# Mutating a minibinder against a DUF3783 protein

The target is a DUF3783 domain-containing protein from Filifactor alocis.

Target sequence: MKKILLNGIDGIREDEIISTLKYFNLDQYASKITSSDLNQKVGYCLGIDGYVKENHNFSQDVSKIEFVFLAGLDRESVMNIINYMREHDIKRPIFSMITPTNIDWILGNLIEDVYEEHLMMTQGGESGK

Starting binder: MKERFYALYGRIKEIMEENIKVDVEELKEMLKEFKELAEKLEPQSALVLEIIEDFEEWIESLQ

Modelled complex:
Amino acid sequence: MKKILLNGIDGIREDEIISTLKYFNLDQYASKITSSDLNQKVGYCLGIDGYVKENHNFSQDVSKIEFVFLAGLDRESVMNIINYMREHDIKRPIFSMITPTNIDWILGNLIEDVYEEHLMMTQGGESGK
Amino acid sequence: MKERFYALYGRIKEIMEENIKVDVEELKEMLKEFKELAEKLEPQSALVLEIIEDFEEWIESLQ
């Protein structure tokens, strides 16, 4: 089961990201995150058996965070995508991969957490601005 | 464990970017610990995979 969830990716950026996925024959698995998805567990958003629609209270604005969630791809495949983008000077979104732990996270909380992680590793440990 | 992960990242990055002279075997042990912590912590960003590759390539270049 391969799924790719896109957040904050529109316009020219969508063209660049989708073209990258097409190069790897992965664009057919991509779909945009909806506002309702942000309040659901990752497993539900992926359509995984056993996950049901829930009622959660995520309300933060993550619409400007370029986030790509990857399920069903191994680390090598993910690194190939990342390295393709580096080689072609395509700005990389924040990539995240499914784990046995994060499948149960509320998607909005995952996006916020991964964004803070990204800031920690790219801006010397400062969170937020 | 998370604090150690970020401290180790910061230290290896500092050594690399500032060309601090450190024994290569010590760098290999630091990177080994960093990779072990990454596996246990399951960081959410795939950036960690990219960082590990960059550190491995850099340490290889010092030999």
């Amino acid at each position: 089961m391969k799924k790719i969830l896109l957040n904050g990716i529109d316009g020219i950026r969508e063209d660049e990201i989708i073209s990258t996925l097409k190069y790897f024959n992965l664009d057919q698995y991509a779909s945009k995150i909806t506002s309702s998805d942000l309040n659901q567990k990752v497993g539900y958003c992926l359509g995984i058996d056993g996950y049901v629609k829930e009622n959660h209270n995520f309300s933060q604005d993550v619409s400007k965070i370029e986030f790509v969630f990857l399920a069903g791809l191994d680390r090598e495949s993910v690194m190939n995508i990342i390295n393709y983008m580096r080689e072609h000077d395509i700005k990389r979104p924040i990539f995240s991969m499914i784990t046995p732990t994060n499948i149960d996270w509320i998607l909005g909380n995952l996006i916020e957490d991964v964004y803070e992680e990204h800031l920690m590793m790219t801006q010397g440990g400062e969170s937020g601005k | 464990m998370k604090e150690r992960f970020y401290a180790l990242y910061g230290r290896i990055k500092e050594i690399m970017e500032e060309n601090i002279k450190v024994d290569v075997e010590e760098l290999k042990e630091m990177l080994k610990e960093f990779k072990e912590l990454a596996e246990k912590l399951e960081p959410q960003s795939a950036l960690v995979l990219e960082i590990i590759e960059d550190f491995e390539e850099w340490i290889e270049s010092l030999q």

All structures here are computed, and binding outcomes are judged from their predicted interfaces rather than measured.

## L49H

If the L49H mutant were made, would it lose grip on the target?

Prediction: Yes, its grip would loosen. L49, in the binder's third helix, rests against target R75 and M79. With histidine, the binder cannot be placed reliably, perhaps because a polar ring suits this surface less than leucine does. The starting design stays.

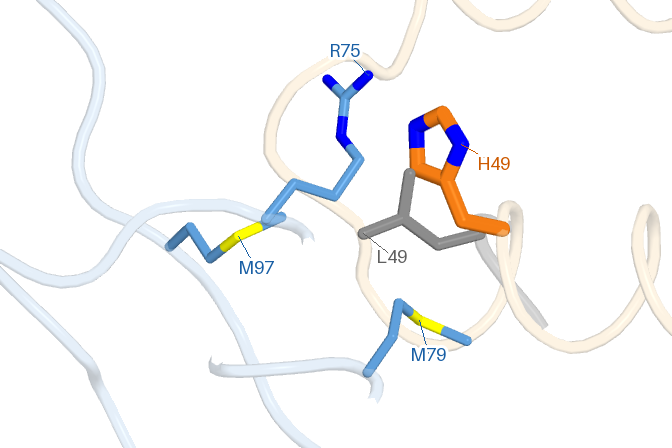
L49H, with the old side chain gray, the new one orange, and target R75, M79 and M97 blue. Throughout, dashed lines are the polar contacts of just the one model drawn; some don't hold up in repeat predictions, and the text doesn't count them.

## A46V and V48A

Statement: A46V with V48A would impair recognition of the target. True?

Prediction: Not true; recognition would improve greatly. In the binder's third helix, V46 keeps alanine's backbone hydrogen bond and contact with target F95 and also reaches I82 and M97, while A48 largely withdraws from M121. Valine plausibly fills a hydrophobic patch, though neither mutation is tested alone. Both are carried forward.

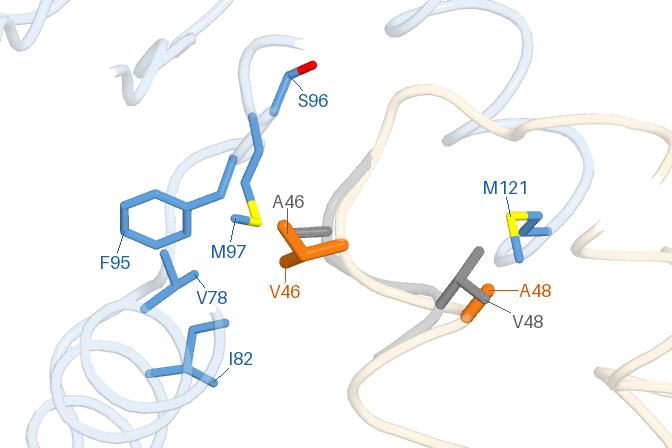
A46V and V48A with target I82, F95, M97 and M121.

## S45H

Does S45H raise, lower or preserve binding, compared with the best design so far?

Prediction: It raises it. Serine, in the binder loop before the third helix, hydrogen-bonds only to target E117. Histidine keeps the backbone bond, adds a hydrogen bond to H118, and nestles among target I94, V114, E117, H118 and M121. Its ring probably fills space that serine left empty. S45H is kept.

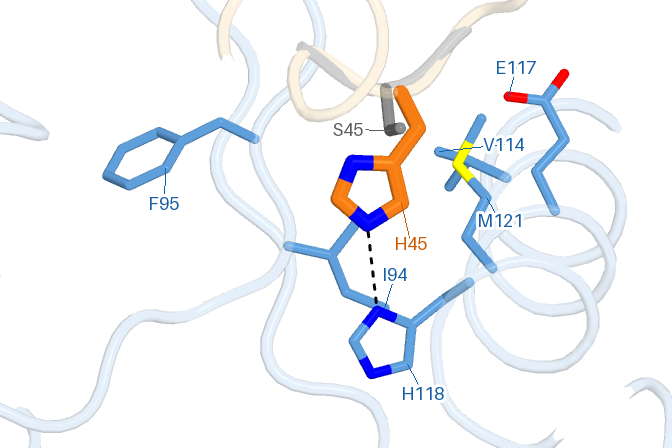
S45H with target I94, V114, E117, H118 and M121.

## Q44S

Might the Q44S mutant be expected to bind more poorly?

Prediction: Yes, poorer binding is expected. Binder loop residue Q44 makes backbone hydrogen bonds to target S96 and E117, bonds to N102, and lies against L110, V114 and E117. Serine keeps the S96 and N102 bonds and gains one to M97, but appears too short to replace the rest. Q44 stays.

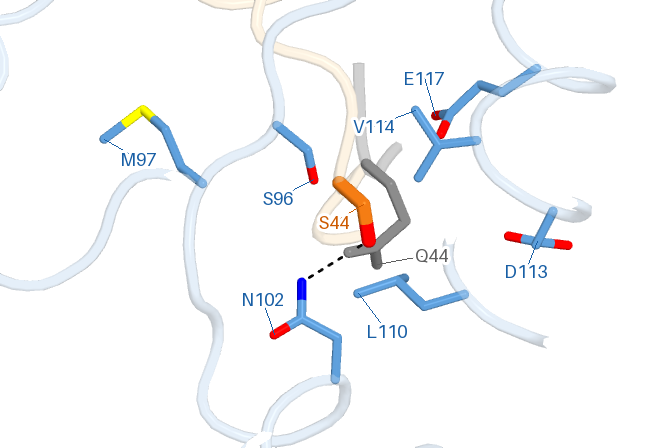
Q44S with target S96, M97, N102, L110, V114 and E117.

## E42D and E50R

Would a mutant carrying E42D and E50R lose grip?

Prediction: Yes, its grip would loosen sharply. In the binder loop, the shorter D42 loses the hydrogen bond to target T101. In the third helix, R50 still touches target M79 but gives up salt bridges to R86 and R92, whose positive charges may now repel it. Neither mutation is kept.

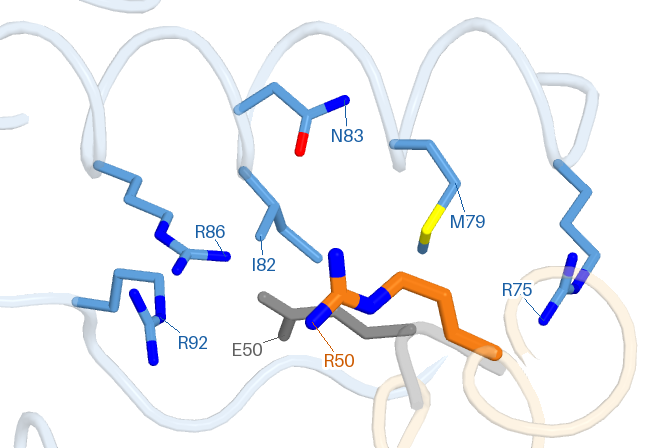
E50R with target M79, R86 and R92.

## Q44R and A48Q

Statement: Q44R with A48Q would impair recognition. True?

Prediction: True, recognition would be badly impaired. Binder Q48 gains a hydrogen bond to target E117, but R44 leaves L110, V114 and N102, and both 44 and 45 lose their backbone bonds to E117. One new bond seemingly cannot compensate for an unseated loop. Both are dropped.

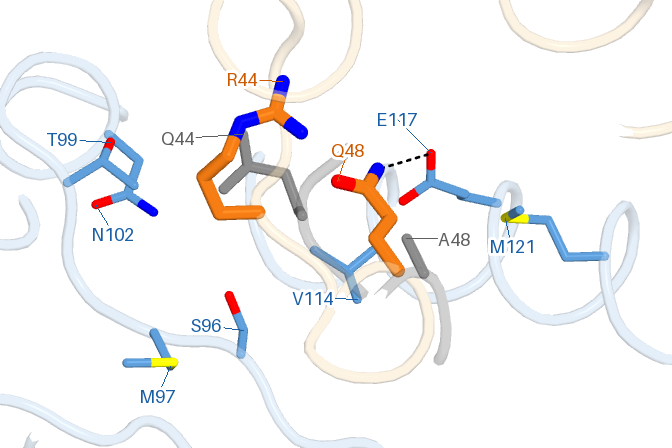
Q44R and A48Q with target S96, N102, V114 and E117.

## E42N and Q44E

Do E42N and Q44E together raise, lower or preserve binding?

Prediction: They lower it greatly. No dependable bound structure emerges, so new contacts cannot be read. Binder E44 would put a negative charge near target D113 and E117, a possible cause, although N42 may also contribute. Neither is kept.

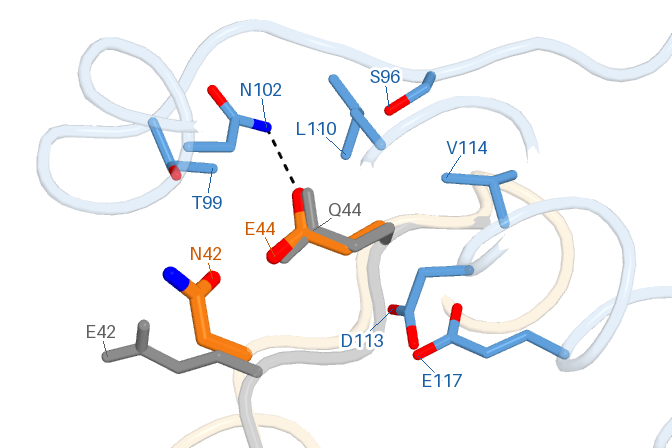
Q44E and E42N with target N102, D113 and E117.

## Y6M and Y9F

Might Y6M with Y9F be expected to bind more poorly?

Prediction: Yes, much poorer binding is expected. In the binder's first helix, M6 still meets target M120 and M121, and F9 still meets M121, just as the tyrosines did. The contacts do not explain the decline. Both tyrosines stay.

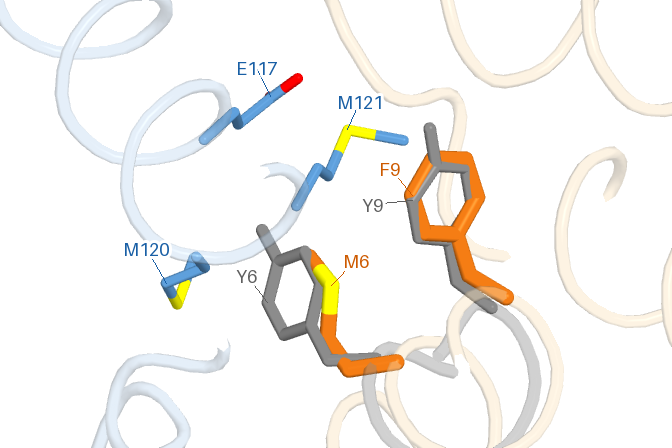
Y6M and Y9F with target M120 and M121.

## Y6F and P43H

If Y6F and P43H were combined, would the binder lose grip?

Prediction: Yes, its grip would loosen. Binder F6 keeps target M120 and M121 and adds E117, while loop position 43 goes from grazing E117 to grazing T99. Binder Q44 and H45 lose their backbone bonds to E117, perhaps because proline was holding the loop in shape. The pair is discarded.

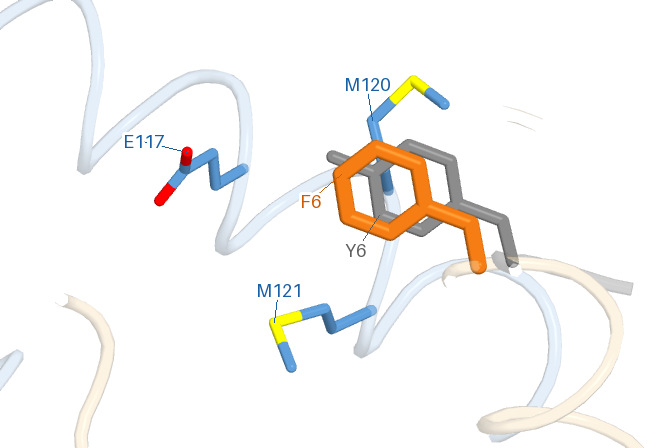
Y6F with target E117, M120 and M121.

## Y9M and Q44R

Statement: Y9M with Q44R would impair recognition. True?

Prediction: True, recognition would suffer severely. Binder M9 retains contact with target M121. R44 forms salt bridges with target D113 and E117, but loses the backbone bond to E117, the N102 bond and the contacts with L110 and V114. Charge pairing seems a poor substitute for that fit. Neither is kept.

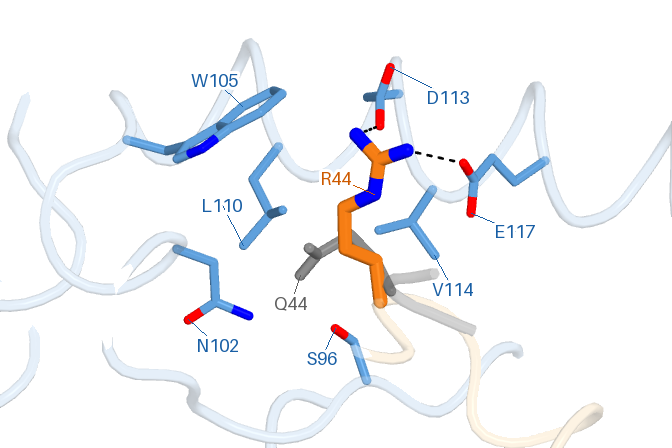
Q44R with target L110, D113, V114 and E117.

## P43K and E53K

Do P43K and E53K raise, lower or preserve binding?

Prediction: They lower it markedly. Binder K43 gains a salt bridge to target E117, but neighboring Q44 loses hold of E117 and L110. K53, in the third helix, touches target M79 as glutamate did, but brings positive charge near R75. Either change could be responsible, and both are dropped.

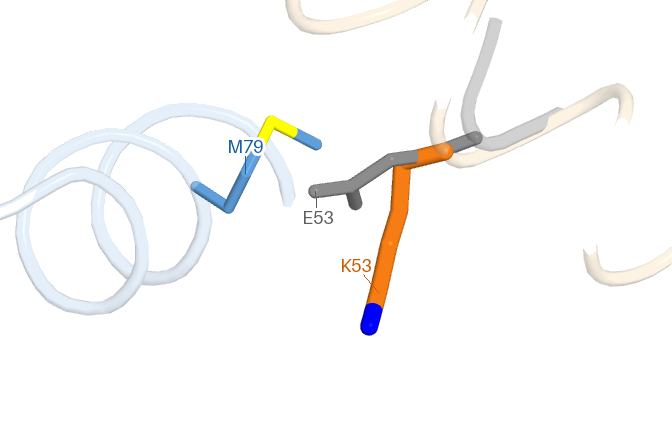
E53K with target M79.

## Q44T and E53D

Might Q44T with E53D be expected to bind more poorly?

Prediction: Yes, far poorer binding is expected. Binder T44 bonds to target S96 and M97 and touches N102, but abandons L110, V114 and E117, and H45 loses its backbone bond to E117. D53 keeps the M79 contact. The resemblance to Q44S points toward the short threonine, without proving it. The pair is not kept.

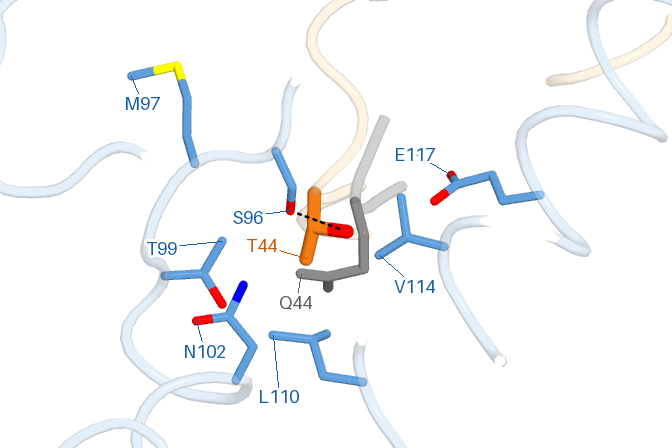
Q44T with target S96, M97, N102, L110, V114 and E117.

## Q44F and E53M

Would a mutant with Q44F and E53M lose grip?

Prediction: Yes, its grip would loosen considerably. Binder F44 touches target T101, N102, W105, L110 and V114, yet loses the hydrogen bonds to E117 and N102, while E42 loses its bond to T101. M53 stays against M79. The ring may be too bulky for the loop to sit as before. Both are discarded.

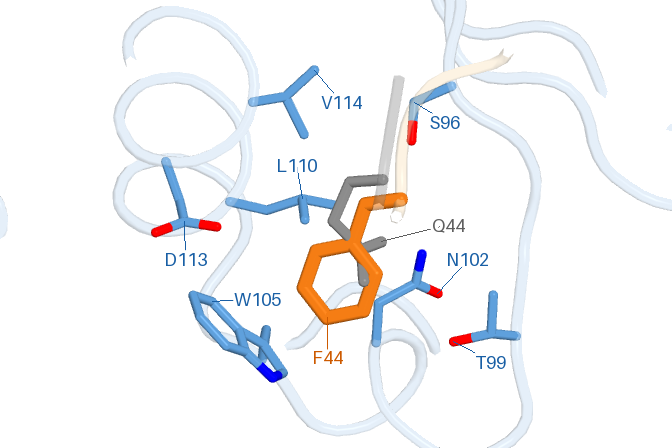
Q44F with target N102, W105, L110 and V114.

## G10H and E53D

Statement: G10H with E53D would impair recognition. True?

Prediction: Not true; recognition would improve. G10, in the binder's first helix, makes no lasting contact, whereas histidine hydrogen-bonds to the backbone of target M120 and leans on M121. D53 trades the M79 contact for a salt bridge with target R75, and binder L49 gains a backbone bond to R75. Either mutation could help, and both are carried forward.

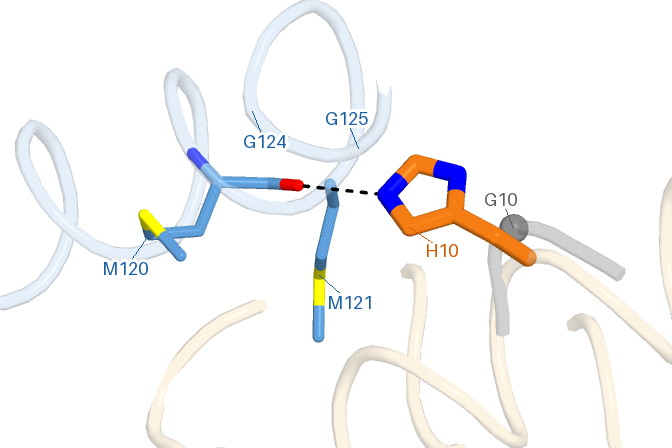
G10H with target M120 and M121.

## E50I

Does E50I raise, lower or preserve binding, relative to the new best design so far?

Prediction: It lowers it. Binder I50 keeps contact with target M79 and adds I82, but forfeits the salt bridges to R86 and R92. A purely hydrophobic side chain probably suits these arginines poorly. E50 stays.

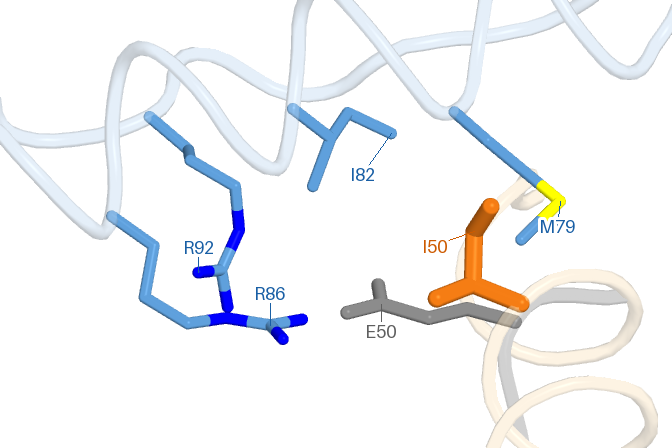
E50I with target M79, I82, R86 and R92.

## Y9F and E50Q

Might Y9F with E50Q be expected to bind more poorly?

Prediction: No; binding should be similar. Binder F9 keeps target M121, and Q50 keeps M79 while losing both salt bridges. Binder V46 gains target V78 and M79. The bridges thus look dispensable here, perhaps because glutamine remains polar or because the new contacts compensate. The best design so far is unchanged.

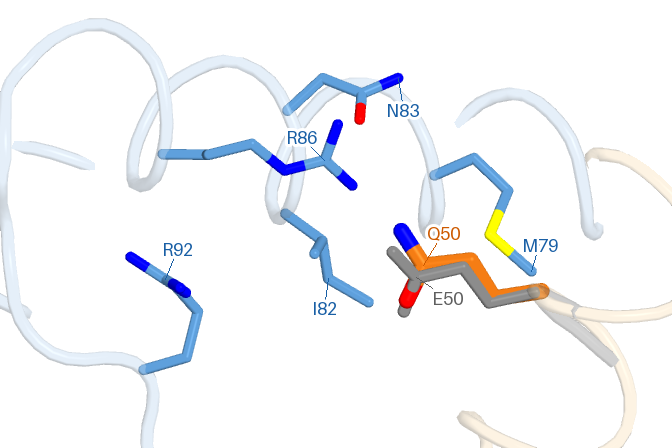
E50Q with target M79, R86 and R92.

## E42F and E50A

If E42F and E50A were made together, would the binder lose grip?

Prediction: Yes, its grip would loosen drastically. The complex cannot be modelled with confidence. Neither new side chain could make the polar links that binder E42 and E50 had with target T101, R86 and R92, which may be why. Both glutamates stay.

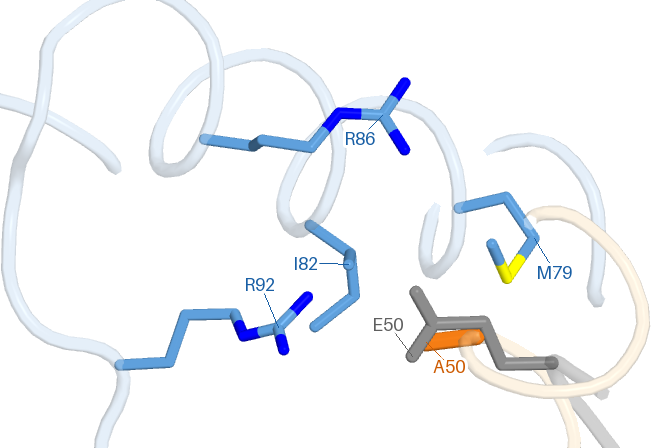
E50A with target M79, R86 and R92.

## Y9A and E50Q

Statement: Y9A with E50Q would impair recognition. True?

Prediction: True, recognition would be impaired. Binder A9 no longer reaches target M121, and Q50 rests against R86 without salt bridges. Since E50Q was tolerated alongside F9, the difference points to position 9, where alanine is probably too small. Neither is kept.

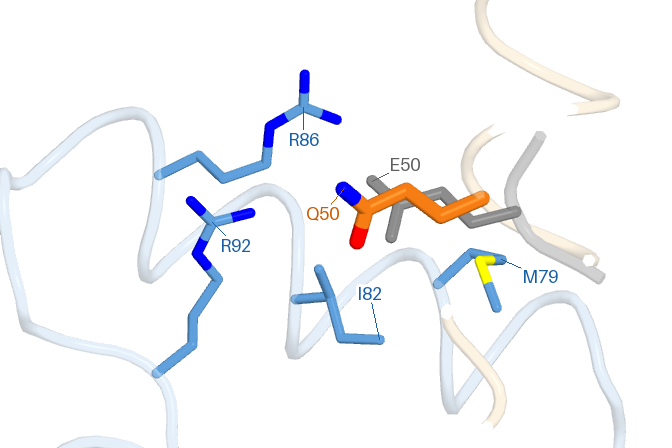
E50Q with target M79, I82, R86 and R92.

## Q44L and I52D

Do Q44L and I52D raise, lower or preserve binding?

Prediction: They preserve it. Binder L44 loses the bond to target N102 but keeps both backbone bonds, to S96 and E117, and touches W105, L110, D113, V114 and E117. Leucine, close to glutamine in size, seems to fit the same space. Position 52, in the binder's third helix, only skims target R75 either way. Neither is adopted.

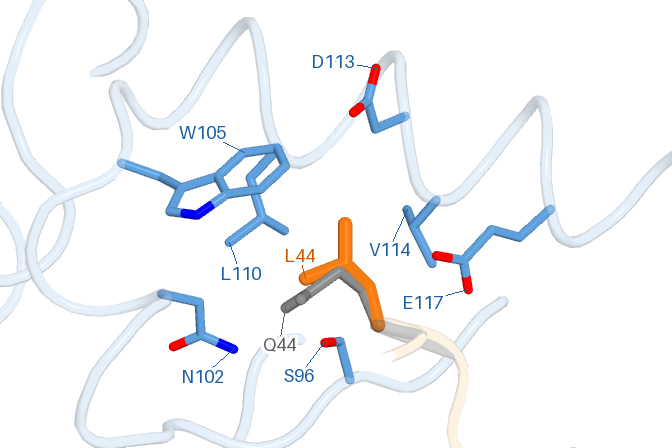
Q44L with target S96, W105, L110, V114 and E117.

## What this target wants from a binder

The best design overall carries G10H, S45H, A46V, V48A and E53D, and is predicted to bind far better than the start.

Final binder: MKERFYALYHRIKEIMEENIKVDVEELKEMLKEFKELAEKLEPQHVLALEIIDDFEEWIESLQ

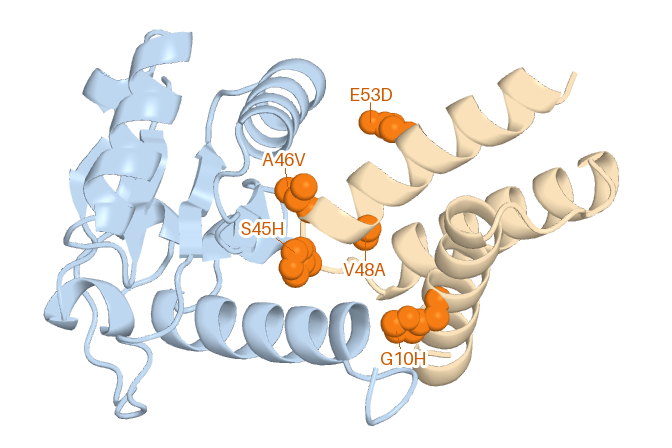
The final complex, with the target pale blue, the binder pale orange and the mutated side chains as orange spheres.

The predictions favor a closely seated loop at binder positions 42 to 45. They favor glutamate at 42 for target T101, proline at 43, and histidine at 45 beside target H118. Position 44 does best with glutamine or leucine, which reach target L110 and V114 while preserving backbone bonds to S96 and E117.

In the binder's third helix, they favor valine at 46 against target I82, F95 and M97, paired with alanine at 48, and leucine at 49. Acidic residues at 50 and 53 complement target R86, R92 and R75, although glutamine can serve at 50. In the first helix, they favor F5, Y6, an aromatic ring at 9 and histidine at 10, clustered around target M120 and M121.

They disfavor short, charged or aromatic residues at binder position 44, histidine at 49, isoleucine at 50, alanine at 9 and positive charges facing the target's arginines. Many of these lessons come from paired mutations and remain tentative, but new salt bridges or extra contacts repeatedly fail to pay off when the loop loses its backbone bonds to target E117.